Substitutions in a minibinder against a SAV-6107-like HEPN domain protein

The target is a SAV-6107-like HEPN domain-containing protein from Streptomycetaceae.

Target sequence: MNHDMVLRTRVLLLDEGRLGPTVELRAFRLMASVSPAAYLPKLSRALVASSSGLKRWARPELWPAFLEEAVAAAERMDVSDPLRADVLFEARDAYQAHLRAVGRLSEALPGSATATGPGRAERGGQ

Starting binder sequence: MKKLINVKVYEYKLKGKTYYVVKITFEIGKDGEKEELTLIIAFKAKKGVAFQTEFEKPPSKEAKEIAKELKEKLKEADTKEEIEEVVKEVFN

This is the structural model for those sequences.
Amino acid sequence: MNHDMVLRTRVLLLDEGRLGPTVELRAFRLMASVSPAAYLPKLSRALVASSSGLKRWARPELWPAFLEEAVAAAERMDVSDPLRADVLFEARDAYQAHLRAVGRLSEALPGSATATGPGRAERGGQ
Amino acid sequence: MKKLINVKVYEYKLKGKTYYVVKITFEIGKDGEKEELTLIIAFKAKKGVAFQTEFEKPPSKEAKEIAKELKEKLKEADTKEEIEEVVKEVFN
């Protein structure tokens, strides 16, 4: 790993200028490879934020891969790290919530929809 | 007990701003249970409040307190020499 590349990446993550979301994840991946104790939790949490909740990317085809990577990053944390349990739970919980949402959408399609307003369950797409 | 082993200061300029990355190797703990740690503190020069800290391994509470003191005192440091002086003072 090039020393100047690592130094530049630390500075880019610190700089108040906004990184694009793809660049930010790439930077966290790089930093997790050289400073795993500091960056595995940040990488995992960034991947969860990018795939669930209000700030998720408008690219739902990417969410399952992000969530898998988030769980893997949390699993790589040192077992003695007091943050590990929280980070891993957050990633696993987000992944399970995604799986439930996909499963619920599939169940709704075969005519099990109950409309409480105009066709909400019937408009469910995958 | 805390003991400074080494300090290295790297200066990096990006978009007309100056940044410092400080690598601090130090020892903490009691006789027979001493632990050597590496802490990296990155920050923007000119009294920015944007700090990033990294430990090589998950830090103890004592190590976190040392990092907190370093971050607070480094807010006033604007040169490599001032940074080295602050680090030495914390471990004095």

All structures and binding outcomes here are computed predictions, with no measured affinities behind them.

The first mutant is I40W. The binder's Ile40, on its third strand, packs against target Arg10. The result is a predicted loss. Tryptophan still meets Arg10, but binder Tyr12 leaves target Leu7 and binder Pro58 leaves target Asp78 and Asp81, suggesting that the bulky ring shifts the fit.

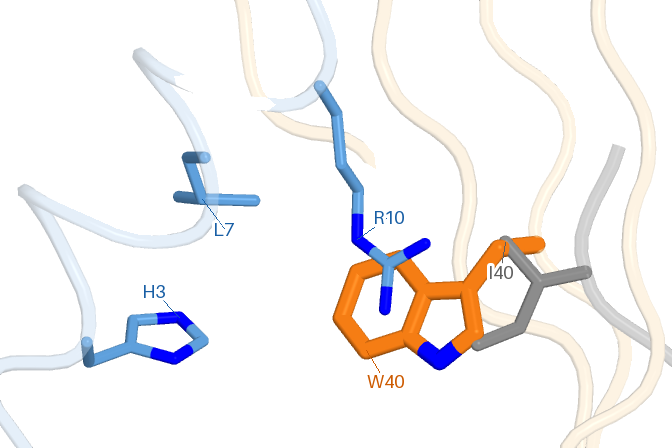
I40W near target His3, Leu7 and Arg10, with the old side chain gray, the new one orange and target residues blue. Here and below, any dashes link polar atoms that lie close in one sampled model; the description keeps to bonds found in a majority of the models.

Y12F/V21L changes the first and second strands. Binder Tyr12 packs against target Leu7, Arg8 and Val11 and hydrogen-bonds to Arg8, while binder Val21 touches Leu7. The modelled interaction gets weaker. No reliable binding arrangement emerges, so the missing hydroxyl and the larger leucine both remain suspects.

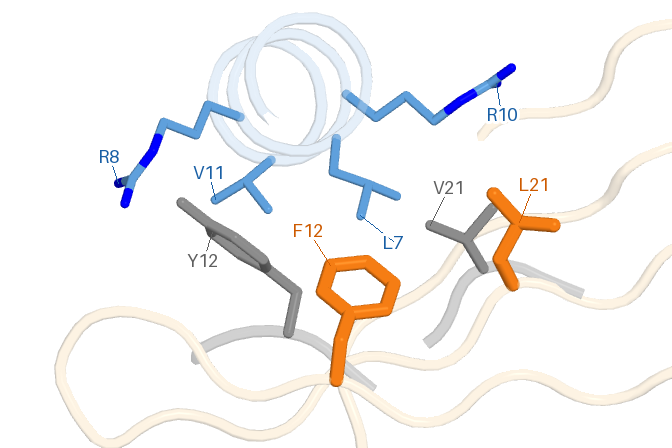
Y12F/V21L with target Leu7, Arg8, Arg10 and Val11.

Y12F/Q52P pairs the same tyrosine substitution with one at binder Gln52, a fourth-strand residue hydrogen-bonded to target Tyr39. This mutant is predicted to bind far more weakly, and its placement is again uncertain. Proline lacks a backbone NH and may disrupt the strand, though its effect cannot be separated from that of Y12F.

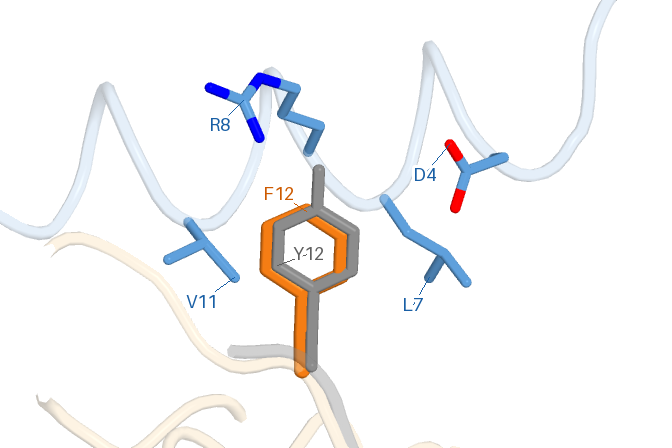
Y12F with target Asp4, Leu7, Arg8 and Val11.

E54D/F55V alters neighbors on the fourth strand. Binder Glu54 forms a salt bridge with target Arg10, hydrogen-bonds to Ser35 and Tyr39, and packs against Arg10, Ala38 and Tyr39; binder Phe55 only grazes the target. The pair is predicted to be harmful. Aspartate keeps the salt bridge but loses the Ser35 bond and the packing on Arg10. Its shorter reach may be responsible, although F55V could contribute.

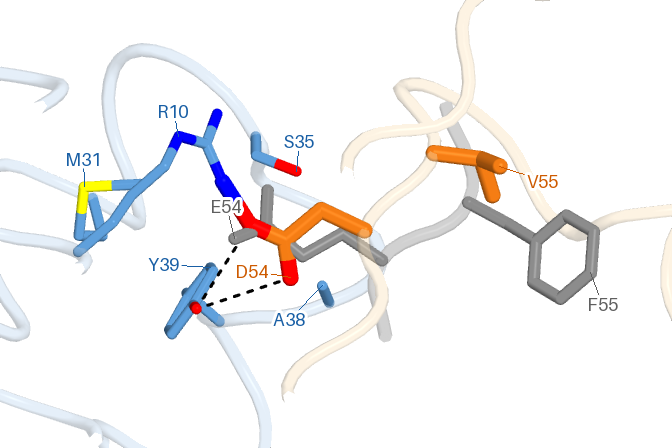
E54D/F55V with target Arg10, Met31, Ser35, Ala38 and Tyr39.

E54L replaces that same glutamate alone. The predicted loss is large, and the binder cannot be placed with confidence. Leucine offers neither charge nor side-chain hydrogen bonds, which probably makes it a poor partner for the target's arginine and hydroxyl groups here.

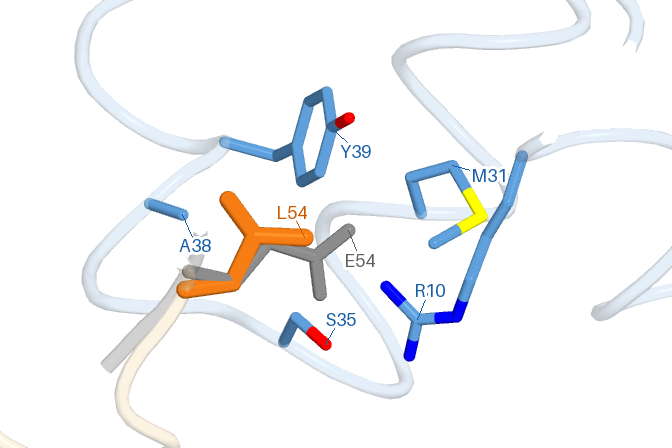
E54L with target Arg10, Met31, Ser35, Ala38 and Tyr39.

I40L/F51Y changes the isoleucine against target Arg10 and a binder loop residue, Phe51, that brushes target Leu14. The combination is predicted to be deleterious. Tyr51 remains peripheral, while Leu40 scarcely reaches Arg10. Leucine's different branching may fit less well, but the two substitutions are not tested apart.

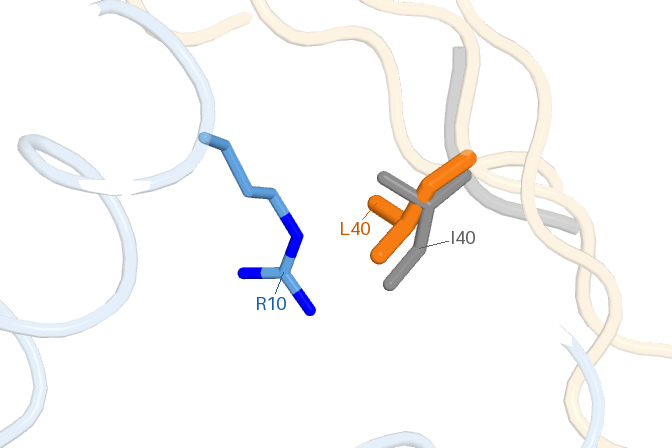
I40L with target Arg10.

I40S puts a small polar residue in place of the isoleucine on target Arg10. Predicted binding weakens. Serine hydrogen-bonds to Arg10, and binder Gln52 gains bonds to that arginine and packing on target Leu14. These additions apparently do not make up for the lost nonpolar contact.

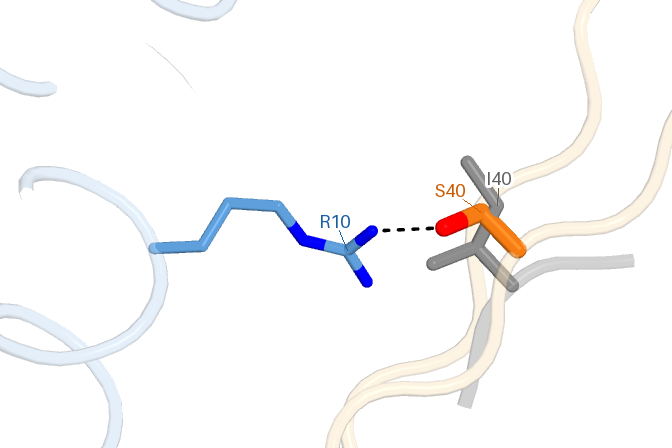
I40S with target Arg10.

Y10E replaces binder Tyr10, which lies on the first strand against target His3 and Leu7. It brings a predicted gain and becomes the best design so far. Glutamate gives up the packing and hydrogen-bonds to His3, so a polar partner may suit this histidine better than an aromatic ring.

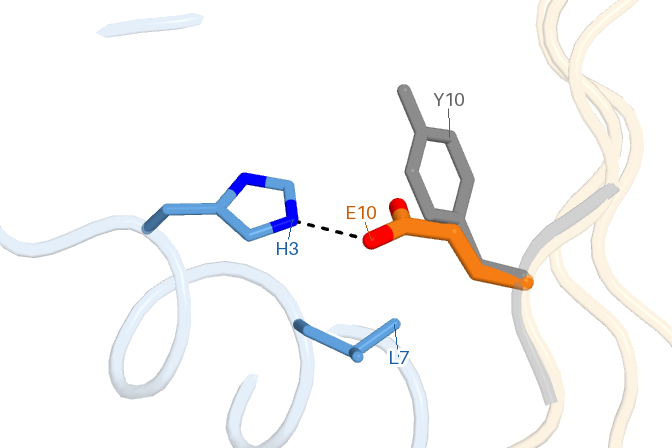
Y10E with target His3 and Leu7.

I40W is now made with Glu10 present, again replacing the isoleucine on target Arg10. It is predicted to bind more weakly than the best design so far. Tryptophan packs on Arg10 and binder Glu10 reaches target Leu7, but binder Glu54 loses its packing on Arg10 and Pro58 leaves target Asp78. The ring may be crowding its neighbors.

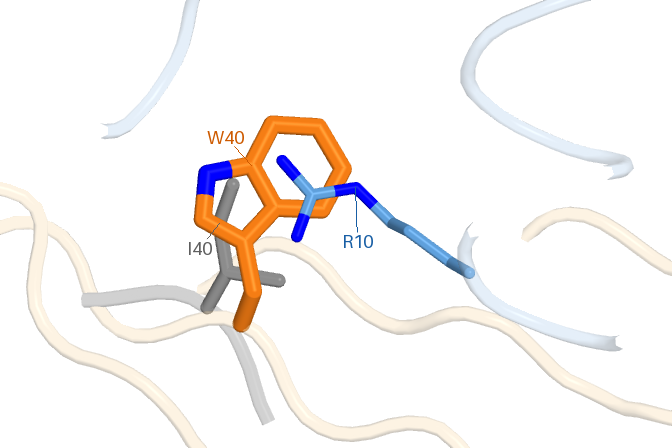
I40W with target Arg10.

Q52N shortens binder Gln52, which in the current design only skims target Leu14, Tyr39 and Lys42. The modelled interaction gets stronger, and Asn52 is carried forward with Glu10. Asparagine hydrogen-bonds to Tyr39 and Lys42, perhaps because the shorter side chain holds its amide in a better position.

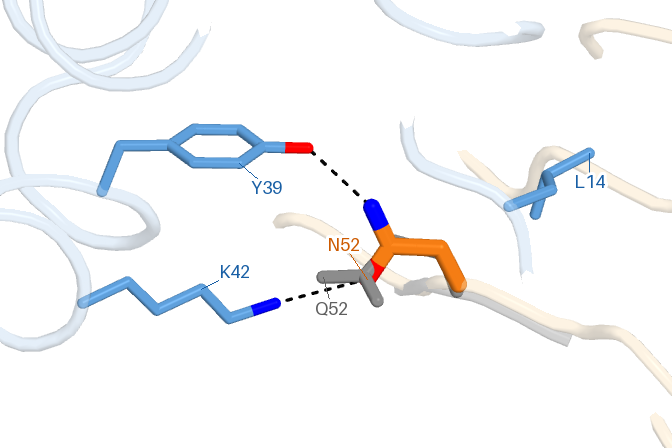
Q52N with target Leu14, Tyr39 and Lys42.

I40D places a negative charge where the binder's isoleucine meets target Arg10. It is predicted to be strongly deleterious. A salt bridge forms, and binder Asn52 also bonds to Arg10, but Asn52 loses target Lys42 and binder Leu14 loses target Val11. With binder Glu54 already paired to this arginine, another acid may not repay the cost of shedding water and giving up nonpolar packing.

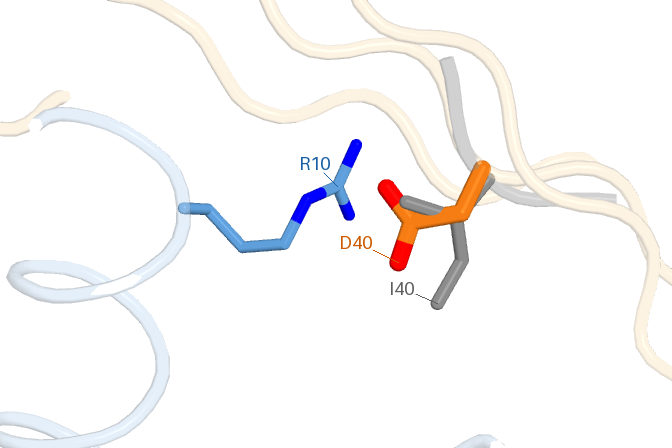
I40D with target Arg10.

K17R changes binder Lys17, a second-strand residue with no persistent target contact in the current design. The substitution is predicted to be neutral and is not kept. Arginine preserves the charge and only grazes target Asp15, consistent with the lack of effect.

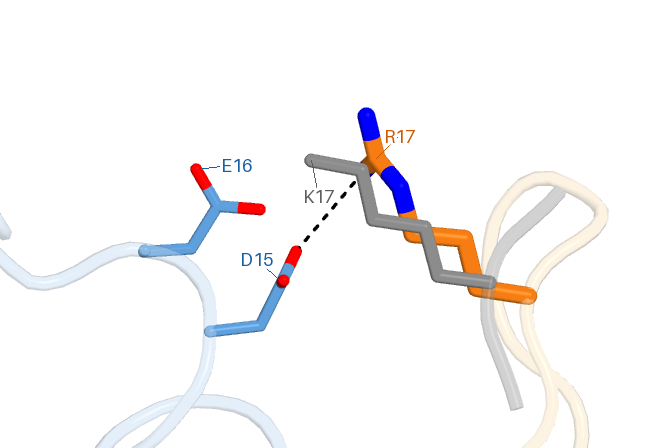
K17R with target Asp15 and Glu16.

In L14E/Y19L, the residues replaced are binder Leu14, which packs against target Val11 and Leu12, and binder Tyr19, which covers target Val11 and Leu14 and hydrogen-bonds to Glu16. A large predicted loss follows. Glu14 hardly touches the target, Leu19 retains only Val11, and binder Asn52 loses its hydrogen bonds. Binder Lys44 gains a salt bridge to target Asp15, but this apparently cannot offset the poorer coverage of a hydrophobic patch.

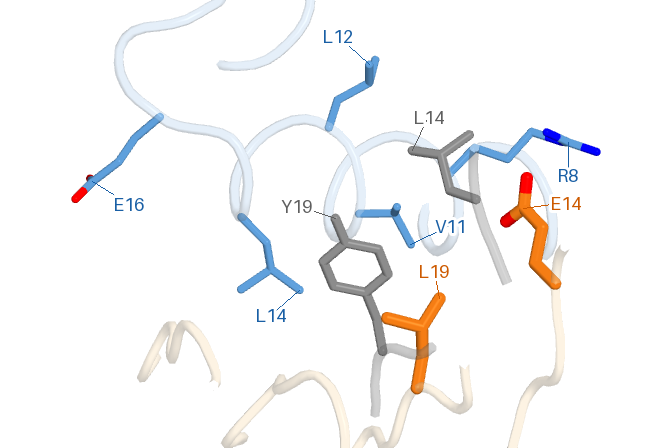
L14E/Y19L with target Arg8, Val11, Leu12, Leu14 and Glu16.

A42I/E56S changes binder Ala42, on the third strand and just touching target Leu14, and Glu56, a loop residue brushing target Ala37. This mutant is predicted to bind more tightly and becomes the best design so far. Ile42 packs against target Arg10 and Leu14, while binder Asn52 trades its hydrogen bonds for packing on that leucine. Ser56 stays marginal. Filling space at position 42 is a plausible explanation, though neither substitution is tested alone.

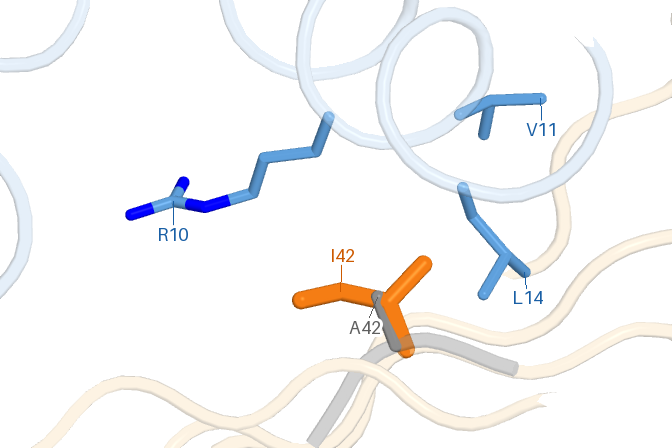
A42I with target Arg10, Val11 and Leu14.

I40W/A67L changes the isoleucine on target Arg10 together with Ala67, a binder helix residue without steady target contact. The pair is predicted to be harmless, but offers no advantage and is dropped. Trp40 packs on Arg10, binder Ile42 gains target Val11, and Leu67 makes no lasting contact. The cost of tryptophan thus seems to depend on the surrounding sequence.

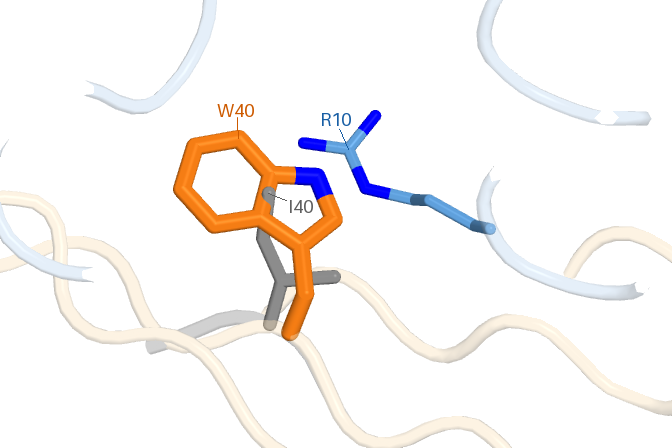
I40W with target Arg10.

L14F/S56L enlarges binder Leu14, against target Val11 and Leu12, and binder Ser56, which grazes target Ala37. Modelled binding gets weaker. Phe14 keeps Leu12 but loses Val11, and Leu56 remains peripheral. The flat ring may fit this patch less well than leucine, although S56L could share the blame.

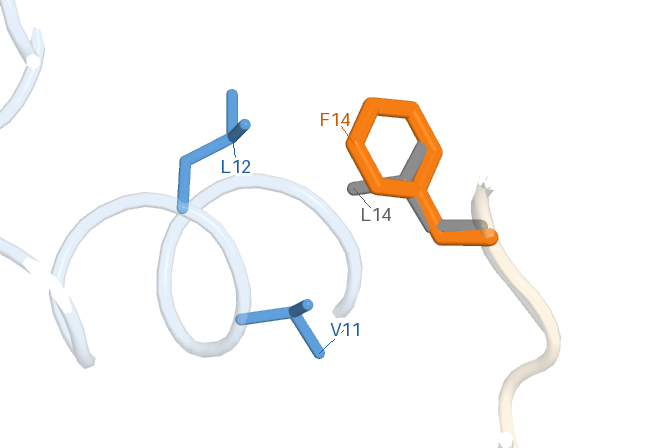
L14F with target Val11 and Leu12.

A67L is next made alone, at the helix position that lacks steady target contact. Predicted binding is essentially unchanged, and alanine stays. Leucine also makes no lasting contact, so it seems unlikely to have been masking a tryptophan penalty in I40W/A67L.

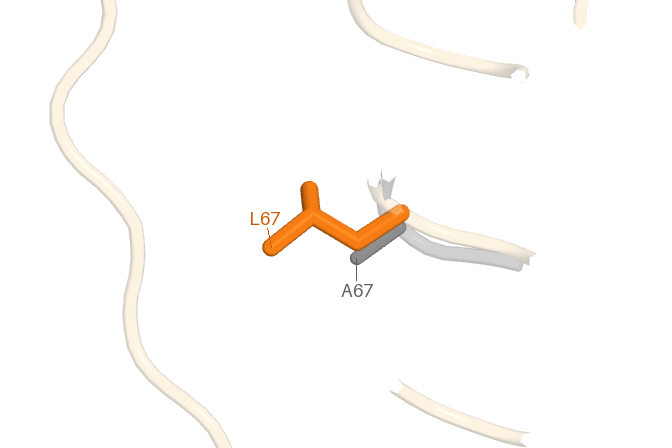
A67L, with no target residue close enough to draw.

T53D changes binder Thr53, which lies on the fourth strand without consistently touching the target. It is predicted to be neutral and is not retained. Aspartate finds no steady partner either, probably leaving its charge with little influence on the interface.

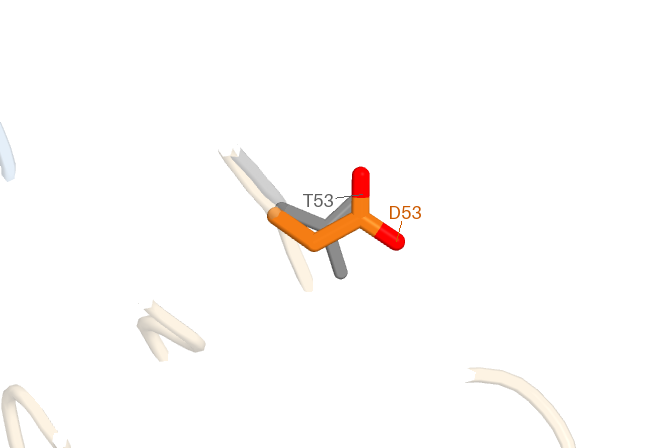
T53D, with no target residue close enough to draw.

The best design overall carries Y10E/A42I/Q52N/E56S. It is predicted to bind far more tightly than the starting binder, with a confidently modelled interface.

Final binder sequence: MKKLINVKVEEYKLKGKTYYVVKITFEIGKDGEKEELTLIIIFKAKKGVAFNTEFSKPPSKEAKEIAKELKEKLKEADTKEEIEEVVKEVFN

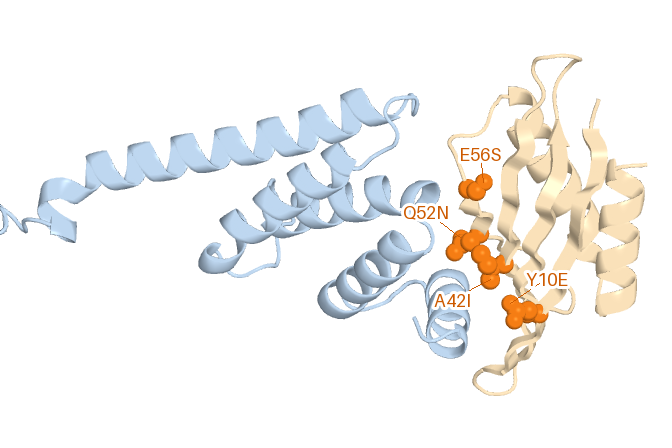
The final complex, with the target pale blue, the binder pale orange and side chains that differ from the start as orange spheres.

Against this target, the predictions favor strands that cover the helical surface formed by its Leu7, Val11, Leu12 and Leu14. Binder Tyr12, Leu14, Tyr19 and Val21 supply that packing, and every mutant altering them is predicted to bind more weakly, though always as a double substitution. Ile42 extends the coverage to target Arg10 and Leu14, and the short amide of Asn52 ends up against that leucine too.

Target Arg10 appears to want a long acidic side chain at binder position 54, where glutamate also reaches target Ser35 and Tyr39, and nonpolar packing from position 40, where nothing tried surpasses isoleucine. Around the edges, binder Glu10 hydrogen-bonds to target His3, Lys17 and Tyr19 engage target Asp15 in the final model, and Pro58 rests on target Asp78 and Asp81.

The predictions argue against removing the acid at binder position 54, putting serine or aspartate at 40, or thinning the hydrophobic coverage. Tryptophan at 40 is at best tolerated, and the substitutions at 17, 53 and 67 add nothing. A new hydrogen bond or salt bridge is best judged together with the packing it replaces.